# Designing a minibinder for a cystatin-A-like protein

The starting design is a helical minibinder of 94 residues, set against cystatin-A-like isoform X1 from Cobitinae.

Target sequence: MMGSIENCLQIITAMENKIGEWSPEMPATQEIQEISDQVKPDAEKAVNQKFVDFTAIRYKVLFLCGGTHYLIKVNVGGDEYIHLKVVRVLMSQGIEKIQFDGYQYPKTLDDPLTPF

Starting design: PSPEERKALAAILEAYLMMIQGYDAKEVAEAFARELGIDLDDPDYKEFLEAVEKTKKELMEEAHKDIEKAIKLEKKLLRLFRRMAEKVLRRAAQ

Predicted structure:
Amino acid sequence: MMGSIENCLQIITAMENKIGEWSPEMPATQEIQEISDQVKPDAEKAVNQKFVDFTAIRYKVLFLCGGTHYLIKVNVGGDEYIHLKVVRVLMSQGIEKIQFDGYQYPKTLDDPLTPF
Amino acid sequence: PSPEERKALAAILEAYLMMIQGYDAKEVAEAFARELGIDLDDPDYKEFLEAVEKTKKELMEEAHKDIEKAIKLEKKLLRLFRRMAEKVLRRAAQ
């Protein structure tokens, strides 16, 4: 009995330890491209540069109760990339807000999406 | 693992998934209580509900400001459900 309780609690502790772990890098989806497009103007303002190309290539995701966090690698032309930090905030009544949260630029294709 | 332990684990997981999906904190706490047979008038439940509501509110306020603080609050939230389930399991073991 006590051993079974300890095993269940160990499973819950493992769940707790996984909170805050980013996913592996994954290929960008159409949803990720749409998120990228929504924050493109904010990224352009922050970098003080217009981007003609803005193609999401890869991403990482972190699900939290207060919102979903993304790191997105975006090709901005040729061999130049920008890494975006974005949060999708879930408001009451199902309203979502997509918020630009930072960037790293310039980046290369081979630069990993390291959480910032 | 006993049937009670499996039910408690499932209830905690379901509560966490409902929180991720954006369900209201009270709605999640009540579903959790129903699954585990917790009396909503129990003082322990009332204290648990107040803590869950407060923690969820703080987490929502921090979600777009400080991701590390949001992570700590989310872990705290899961611990609240775990501790309430532990009380249920200890009663069942008597």
């Amino acid at each position: 009995m006590m051993g079974s309780i300890e095993n269940c609690l160990q499973i819950i502790t493992a769940m707790e330890n996984k909170i805050g772990e980013w996913s592996p890098e994954m290929p960008a989806t159409q949803e990720i491209q749409e998120i990228s497009d929504q924050v493109k103007p904010d990224a352009e303002k922050a970098v003080n540069q217009k981007f003609v190309d803005f193609t999401a290539i890869r991403y990482k995701v972190l699900f939290l109760c207060g919102g979903t966090h993304y790191l997105i690698k975006v090709n901005v032309g040729g061999d130049e990339y920008i890494h975006l930090k974005v949060v999708r905030v879930l408001m009451s009544q199902g309203i979502e807000k997509i918020q630009f949260d930072g960037y790293q630029y310039p980046k290369t294709l081979d630069d990993p999406l390291t959480p910032f | 693992p006993s049937p009670e332990e499996r039910k408690a684990l499932a209830a905690i997981l379901e509560a966490y998934l409902m929180m991720i999906q954006g369900y209201d904190a009270k709605e999640v706490a009540e579903a959790f209580a129903r699954e585990l047979g917790i009396d909503l008038d129990d003082p322990d439940y009332k204290e648990f509900l107040e803590a869950v509501e407060k923690t969820k509110k703080e987490l929502m306020e921090e979600a777009h400001k400080d991701i590390e603080k949001a992570i700590k609050l989310e872990k705290k939230l899961l611990r609240l459900f775990r501790r309430m389930a532990e009380k249920v399991l200890r009663r069942a073991a008597q």

The binder's first and fourth helices lie along the target's helix, from Ser4 to Glu16, and meet target Ile19, Leu64 and Cys65. Its third helix and the following loop reach target Cys65, Gly66 and nearby strands.

All structures and binding outcomes here are predictions, with no experiment behind them. Each trial mutates the parent, the best binder so far.

## Trial 1

Q: Assume Pro1 to Ala, Glu5 to Ser and Ile71 to Gly are introduced. Is binding predicted to drop?

A: Yes, sharply, and no reliable pose emerges. In the parent, Pro1 grazes the target helix, Glu5 hydrogen-bonds to target Ile5's backbone, and Ile71 covers target Ile19, Gly20 and Leu64. Glycine would strip that cover and may loosen helix 4, but no mutation can be singled out.

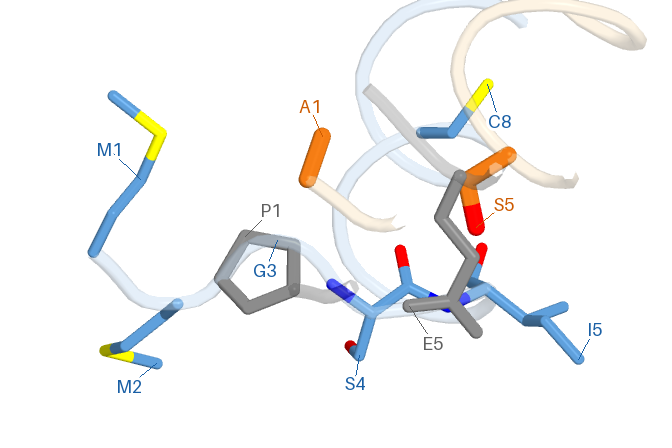
Glu5 to Ser and Pro1 to Ala near target Ser4, Ile5 and Cys8, with old side chains gray, new ones orange and target residues blue. The close-ups each come from a single predicted structure, whose polar contacts are dashed; a bond that most other predictions lack is treated as absent in the text.

## Trial 2

Q: What is the predicted effect of Arg82 to Asn on binding?

A: Neutral. Arg82, in helix 4, touches target Leu9 and Ile12, hydrogen-bonds to Thr13 and forms a salt bridge with Glu16. The shorter Asn keeps only Ile12, suggesting those polar links are dispensable. The parent stays.

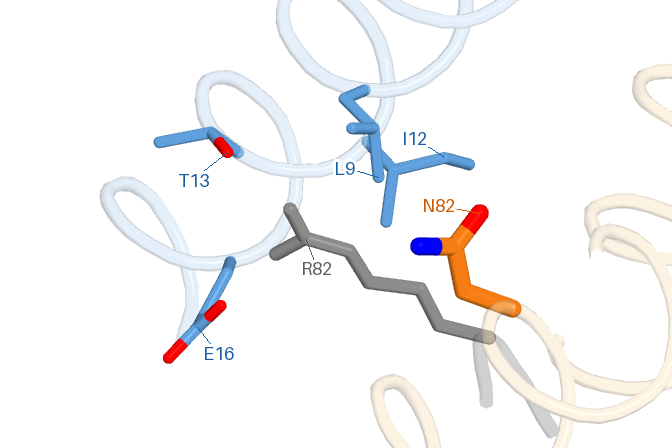
Arg82 to Asn beside target Leu9, Ile12, Thr13 and Glu16.

## Trial 3

Q: Would you expect Tyr16 to Ala to help the binder engage the target?

A: No, it should hinder engagement severely, and the pose becomes uncertain. Tyr16 extends from helix 1 to target Ile19, a gap that alanine is probably too small to span.

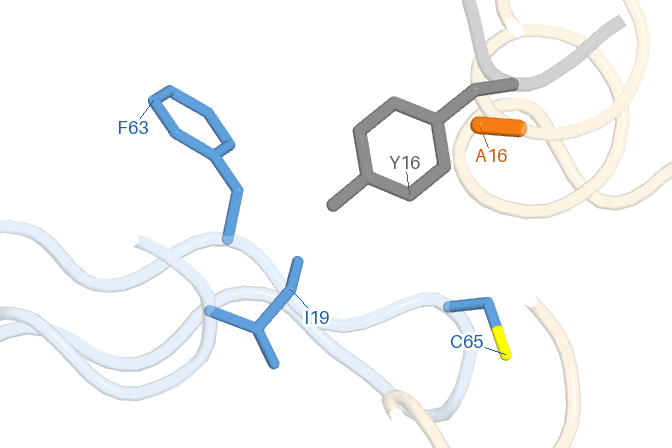
Tyr16 to Ala near target Ile19, Phe63 and Cys65.

## Trial 4

Q: Suppose Tyr16 to Arg is introduced. Is binding predicted to drop?

A: No, it is predicted to rise. Arg keeps the contact with target Ile19 and adds a hydrogen bond to Phe63's backbone. Its long stem and polar tip seem to suit this spot. This variant becomes the parent.

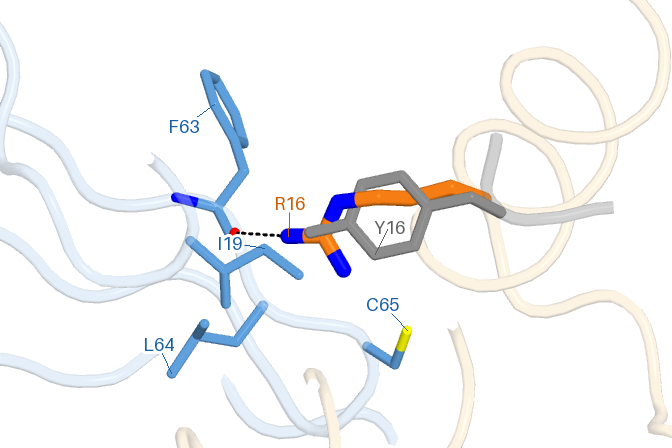
Tyr16 to Arg beside target Ile19, Phe63, Leu64 and Cys65.

## Trial 5

Q: What is the predicted effect of Glu5 to Gln on binding?

A: Neutral. Gln still touches target Ser4 and Cys8 but loses the hydrogen bonds to Ser4 and the Ile5 backbone. Neither those bonds nor the charge appears essential. The parent keeps Glu5.

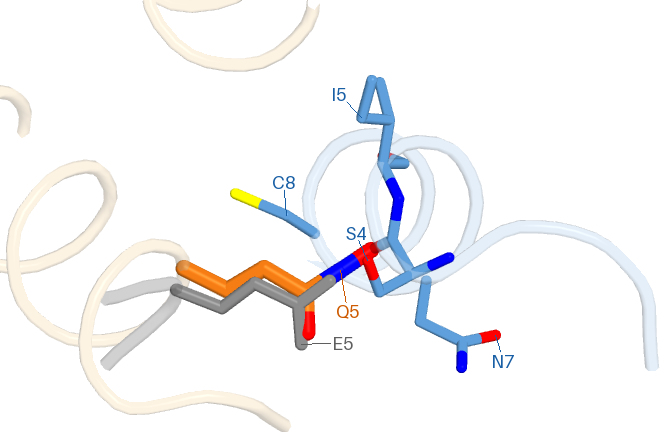
Glu5 to Gln near target Ser4, Ile5 and Cys8.

## Trial 6

Q: Would you expect Arg16 to Gln to help engagement?

A: No, it should hinder it. Gln only brushes target Met15 and Ile19, and the bond to Phe63 disappears. A polar tip apparently offers little without enough reach.

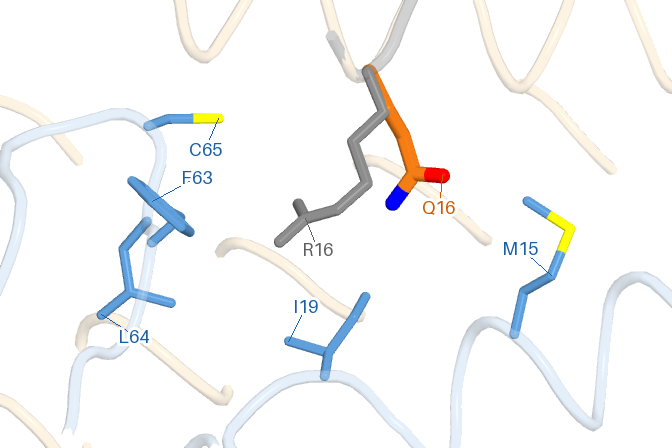
Arg16 to Gln among target Met15, Ile19 and Phe63.

## Trial 7

Q: Assume Met19 to Glu is introduced. Is binding predicted to drop?

A: Yes, steeply. Met19, in helix 1, rests against target Cys65, which Glu scarcely reaches. A charge is plausibly costly in this nonpolar setting.

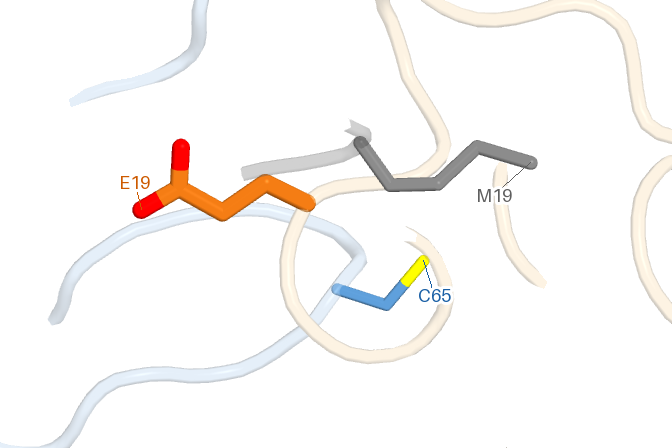
Met19 to Glu beside target Cys65.

## Trial 8

Q: How is Met60 to Leu predicted to affect binding?

A: Neutrally. Met60, in helix 3, touches target Gly66, while Leu makes no lasting target contact. That contact seems to matter little, and the parent stays.

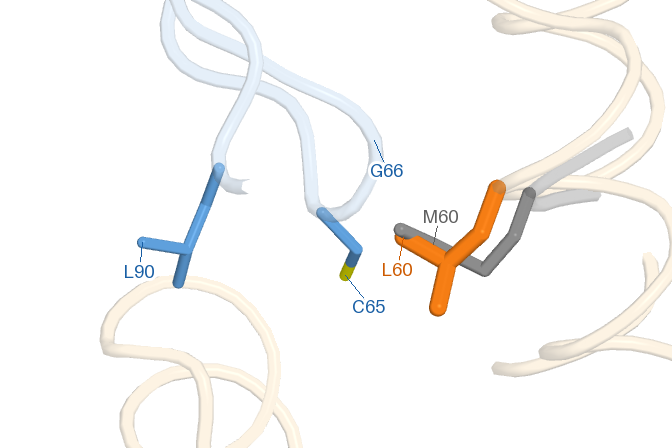
Met60 to Leu near target Cys65, Gly66 and Leu90.

## Trial 9

Q: Would you expect Met60 to Thr to help engagement?

A: No, predicted engagement seems unaffected. The small, polar Thr also lets go of target Gly66, reinforcing the impression of a tolerant position. Met60 remains.

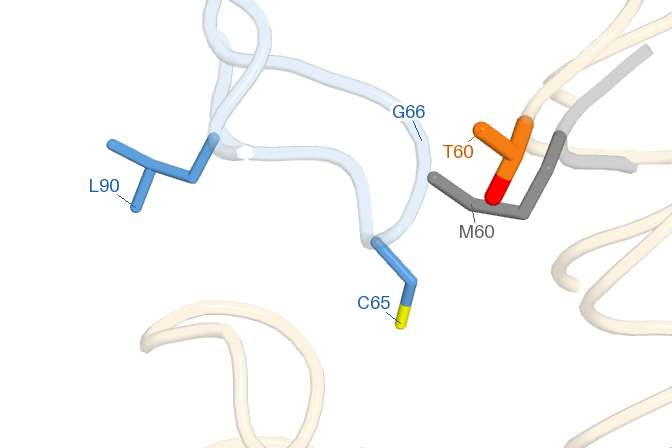
Met60 to Thr near target Cys65, Gly66 and Leu90.

## Trial 10

Q: Suppose Leu78 to Met is introduced. Is binding predicted to drop?

A: No, it is predicted to rise. Leu78, in helix 4, touches target Met15, Glu16 and Ile19, whereas Met keeps only Ile19. Nearby, binder Arg82 gains a hydrogen bond to target Thr13, while Arg79 loses its salt bridge to Glu16. The flexible methionine may let the helices settle differently, but the contacts do not clearly explain the gain. Met78 joins the parent.

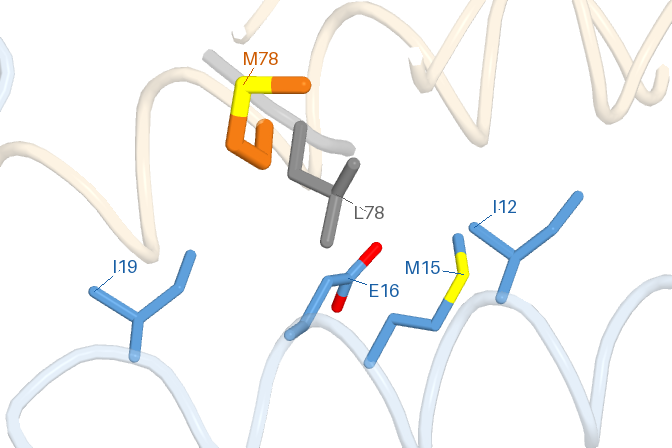
Leu78 to Met beside target Ile12, Met15, Glu16 and Ile19.

## Trial 11

Q: What is the predicted effect on binding of Leu9 to Ile, His64 to Gly and Ala70 to Ile together?

A: Positive. Ile9 keeps target Ile11 and Ile12 and trades Met15 for Cys8. In the binder's loop, Gly64 replaces histidine's contact with target Gln99 with a backbone hydrogen bond. Ile70 reaches target Leu64, where alanine made no lasting contact, extending the hydrophobic cover. Any of these could contribute, and all three carry forward.

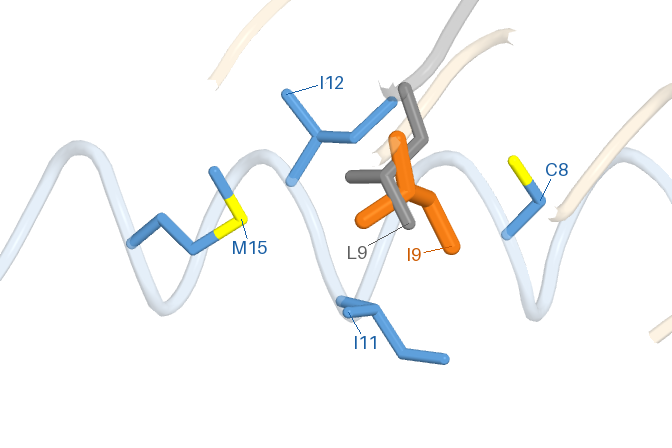
Leu9 to Ile beside target Cys8, Ile11, Ile12 and Met15.

## Trial 12

Q: Would you expect Glu50 to Lys to help engagement?

A: No, predicted engagement is about the same. Neither side chain holds a target contact from this spot in helix 3, which probably explains why reversing the charge matters little. The parent stays.

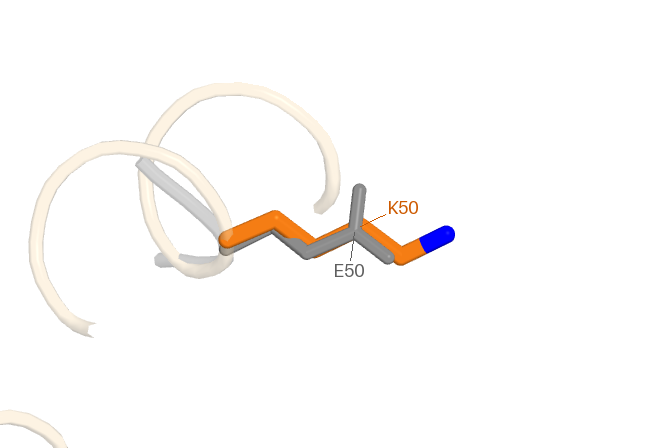
Glu50 to Lys, with no target residue close enough to draw.

## Trial 13

Q: Assume Ala63 to Leu is introduced. Is binding predicted to drop?

A: Yes, by a wide margin. Both side chains touch target Gly66, but with Leu, binder Gly64 loses its bond to target Gln99, Lys56 leaves target Cys65 and Ile67 leaves target Leu64. The added bulk probably displaces a close-fitting loop.

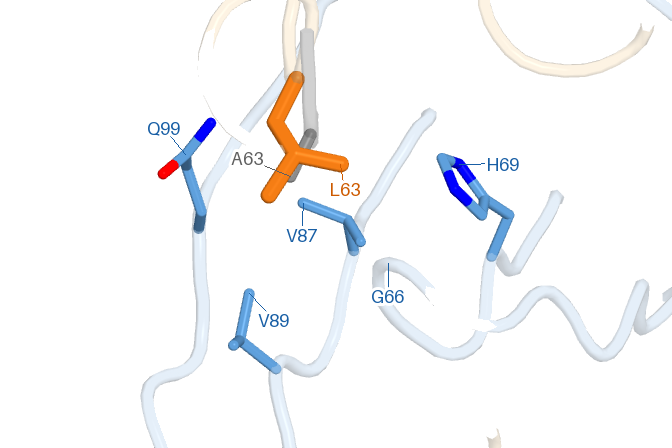
Ala63 to Leu near target Gly66, His69, Val89 and Gln99, with the old binder laid onto the new pose.

## Trial 14

Q: What is the predicted effect of Arg79 to Pro on binding?

A: Strongly negative. Pro still touches target Glu16 but cannot form the salt bridge. Farther off, binder Met60 and Ala63 leave target Gly66, and Gly64 loses Gln99. Trial 10 improved despite losing this bridge, so proline distorting helix 4 is the likelier cause.

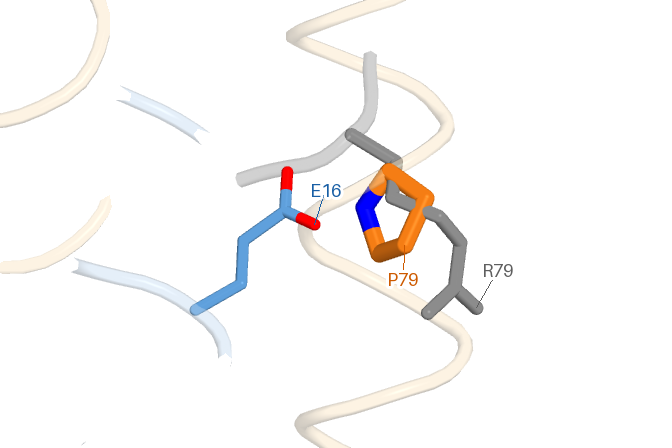
Arg79 to Pro beside target Glu16.

## Trial 15

Q: Would you expect Arg16 to Tyr to help engagement?

A: No, it should hinder it. Both touch target Ile19, but with Tyr, binder Lys56 loses target Cys65 and Arg82 loses its bridge to target Glu16. Arg16 lacks the Phe63 bond in this parent, so that bond cannot fully explain its advantage.

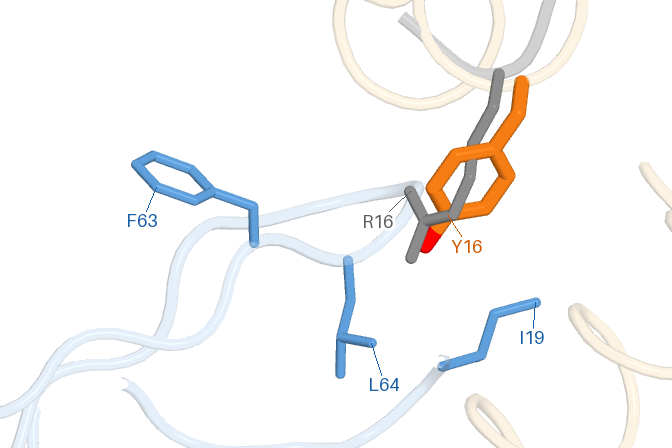
Arg16 to Tyr near target Ile19, Phe63 and Leu64.

## Trial 16

Q: Suppose Leu13 to His, Glu74 to Tyr and Met78 to Arg are introduced. Is binding predicted to drop?

A: Yes, heavily, with no dependable pose. In the parent, Leu13 and Met78 cover target Met15, while Glu74 touches target Ile19 and Leu64 and hydrogen-bonds to Cys65's backbone. Polar or bulky replacements may disrupt this largely hydrophobic patch, though their separate effects are unknown.

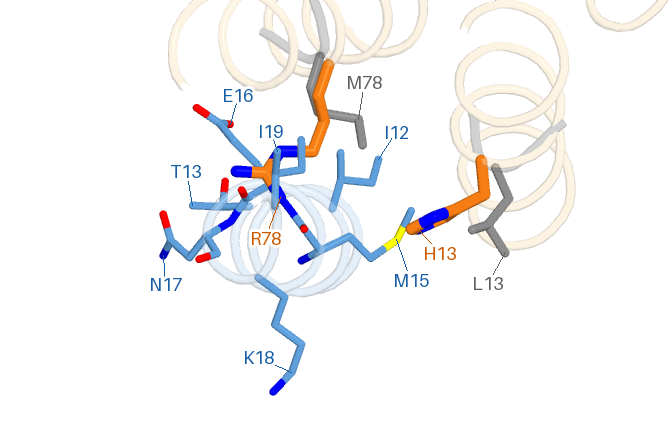
Leu13 to His and Met78 to Arg near target Ile12, Met15, Glu16 and Ile19, with the variant laid onto the earlier design's pose.

## The final design

The best design comes from trial 11 and carries Leu9 to Ile, Tyr16 to Arg, His64 to Gly, Ala70 to Ile and Leu78 to Met. It is predicted to bind far better than the start, with a confidently modelled interface.

Final sequence: PSPEERKAIAAILEARLMMIQGYDAKEVAEAFARELGIDLDDPDYKEFLEAVEKTKKELMEEAGKDIEKIIKLEKKLMRLFRRMAEKVLRRAAQ

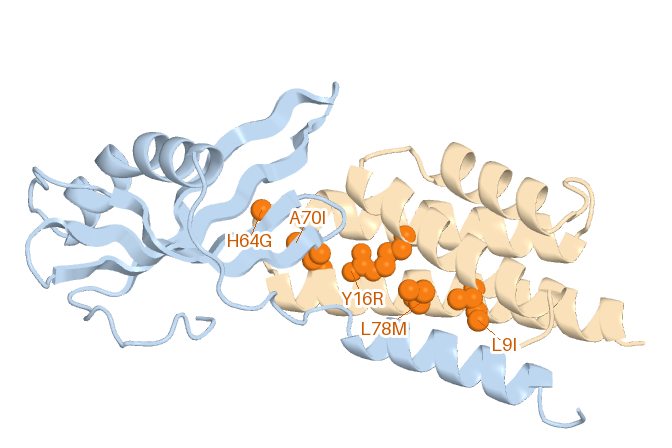
The final complex, with the target pale blue, the binder pale orange and side chains that differ from the start as orange spheres.

## What this target wants

The predictions favor nonpolar cover over target Ile11, Ile12, Met15, Ile19, Leu64 and Cys65. Binder Ile9, Ile12, Leu13, Ile20, Ile67, Ile70, Ile71 and Met78 supply it, though most are not tested singly, and Glu74 adds a hydrogen bond to target Cys65's backbone.

At binder position 16, the predictions favor long, flexible Arg over Tyr, Gln or Ala. They prefer Met to Leu at 78 and small Ala to Leu at 63, while Gly64 is supported only in combination. Positions 5, 50, 60 and 82 tolerate the individual mutations tried.

They argue against a short side chain at 16, a negative charge at 19, bulk at 63 and proline within helix 4.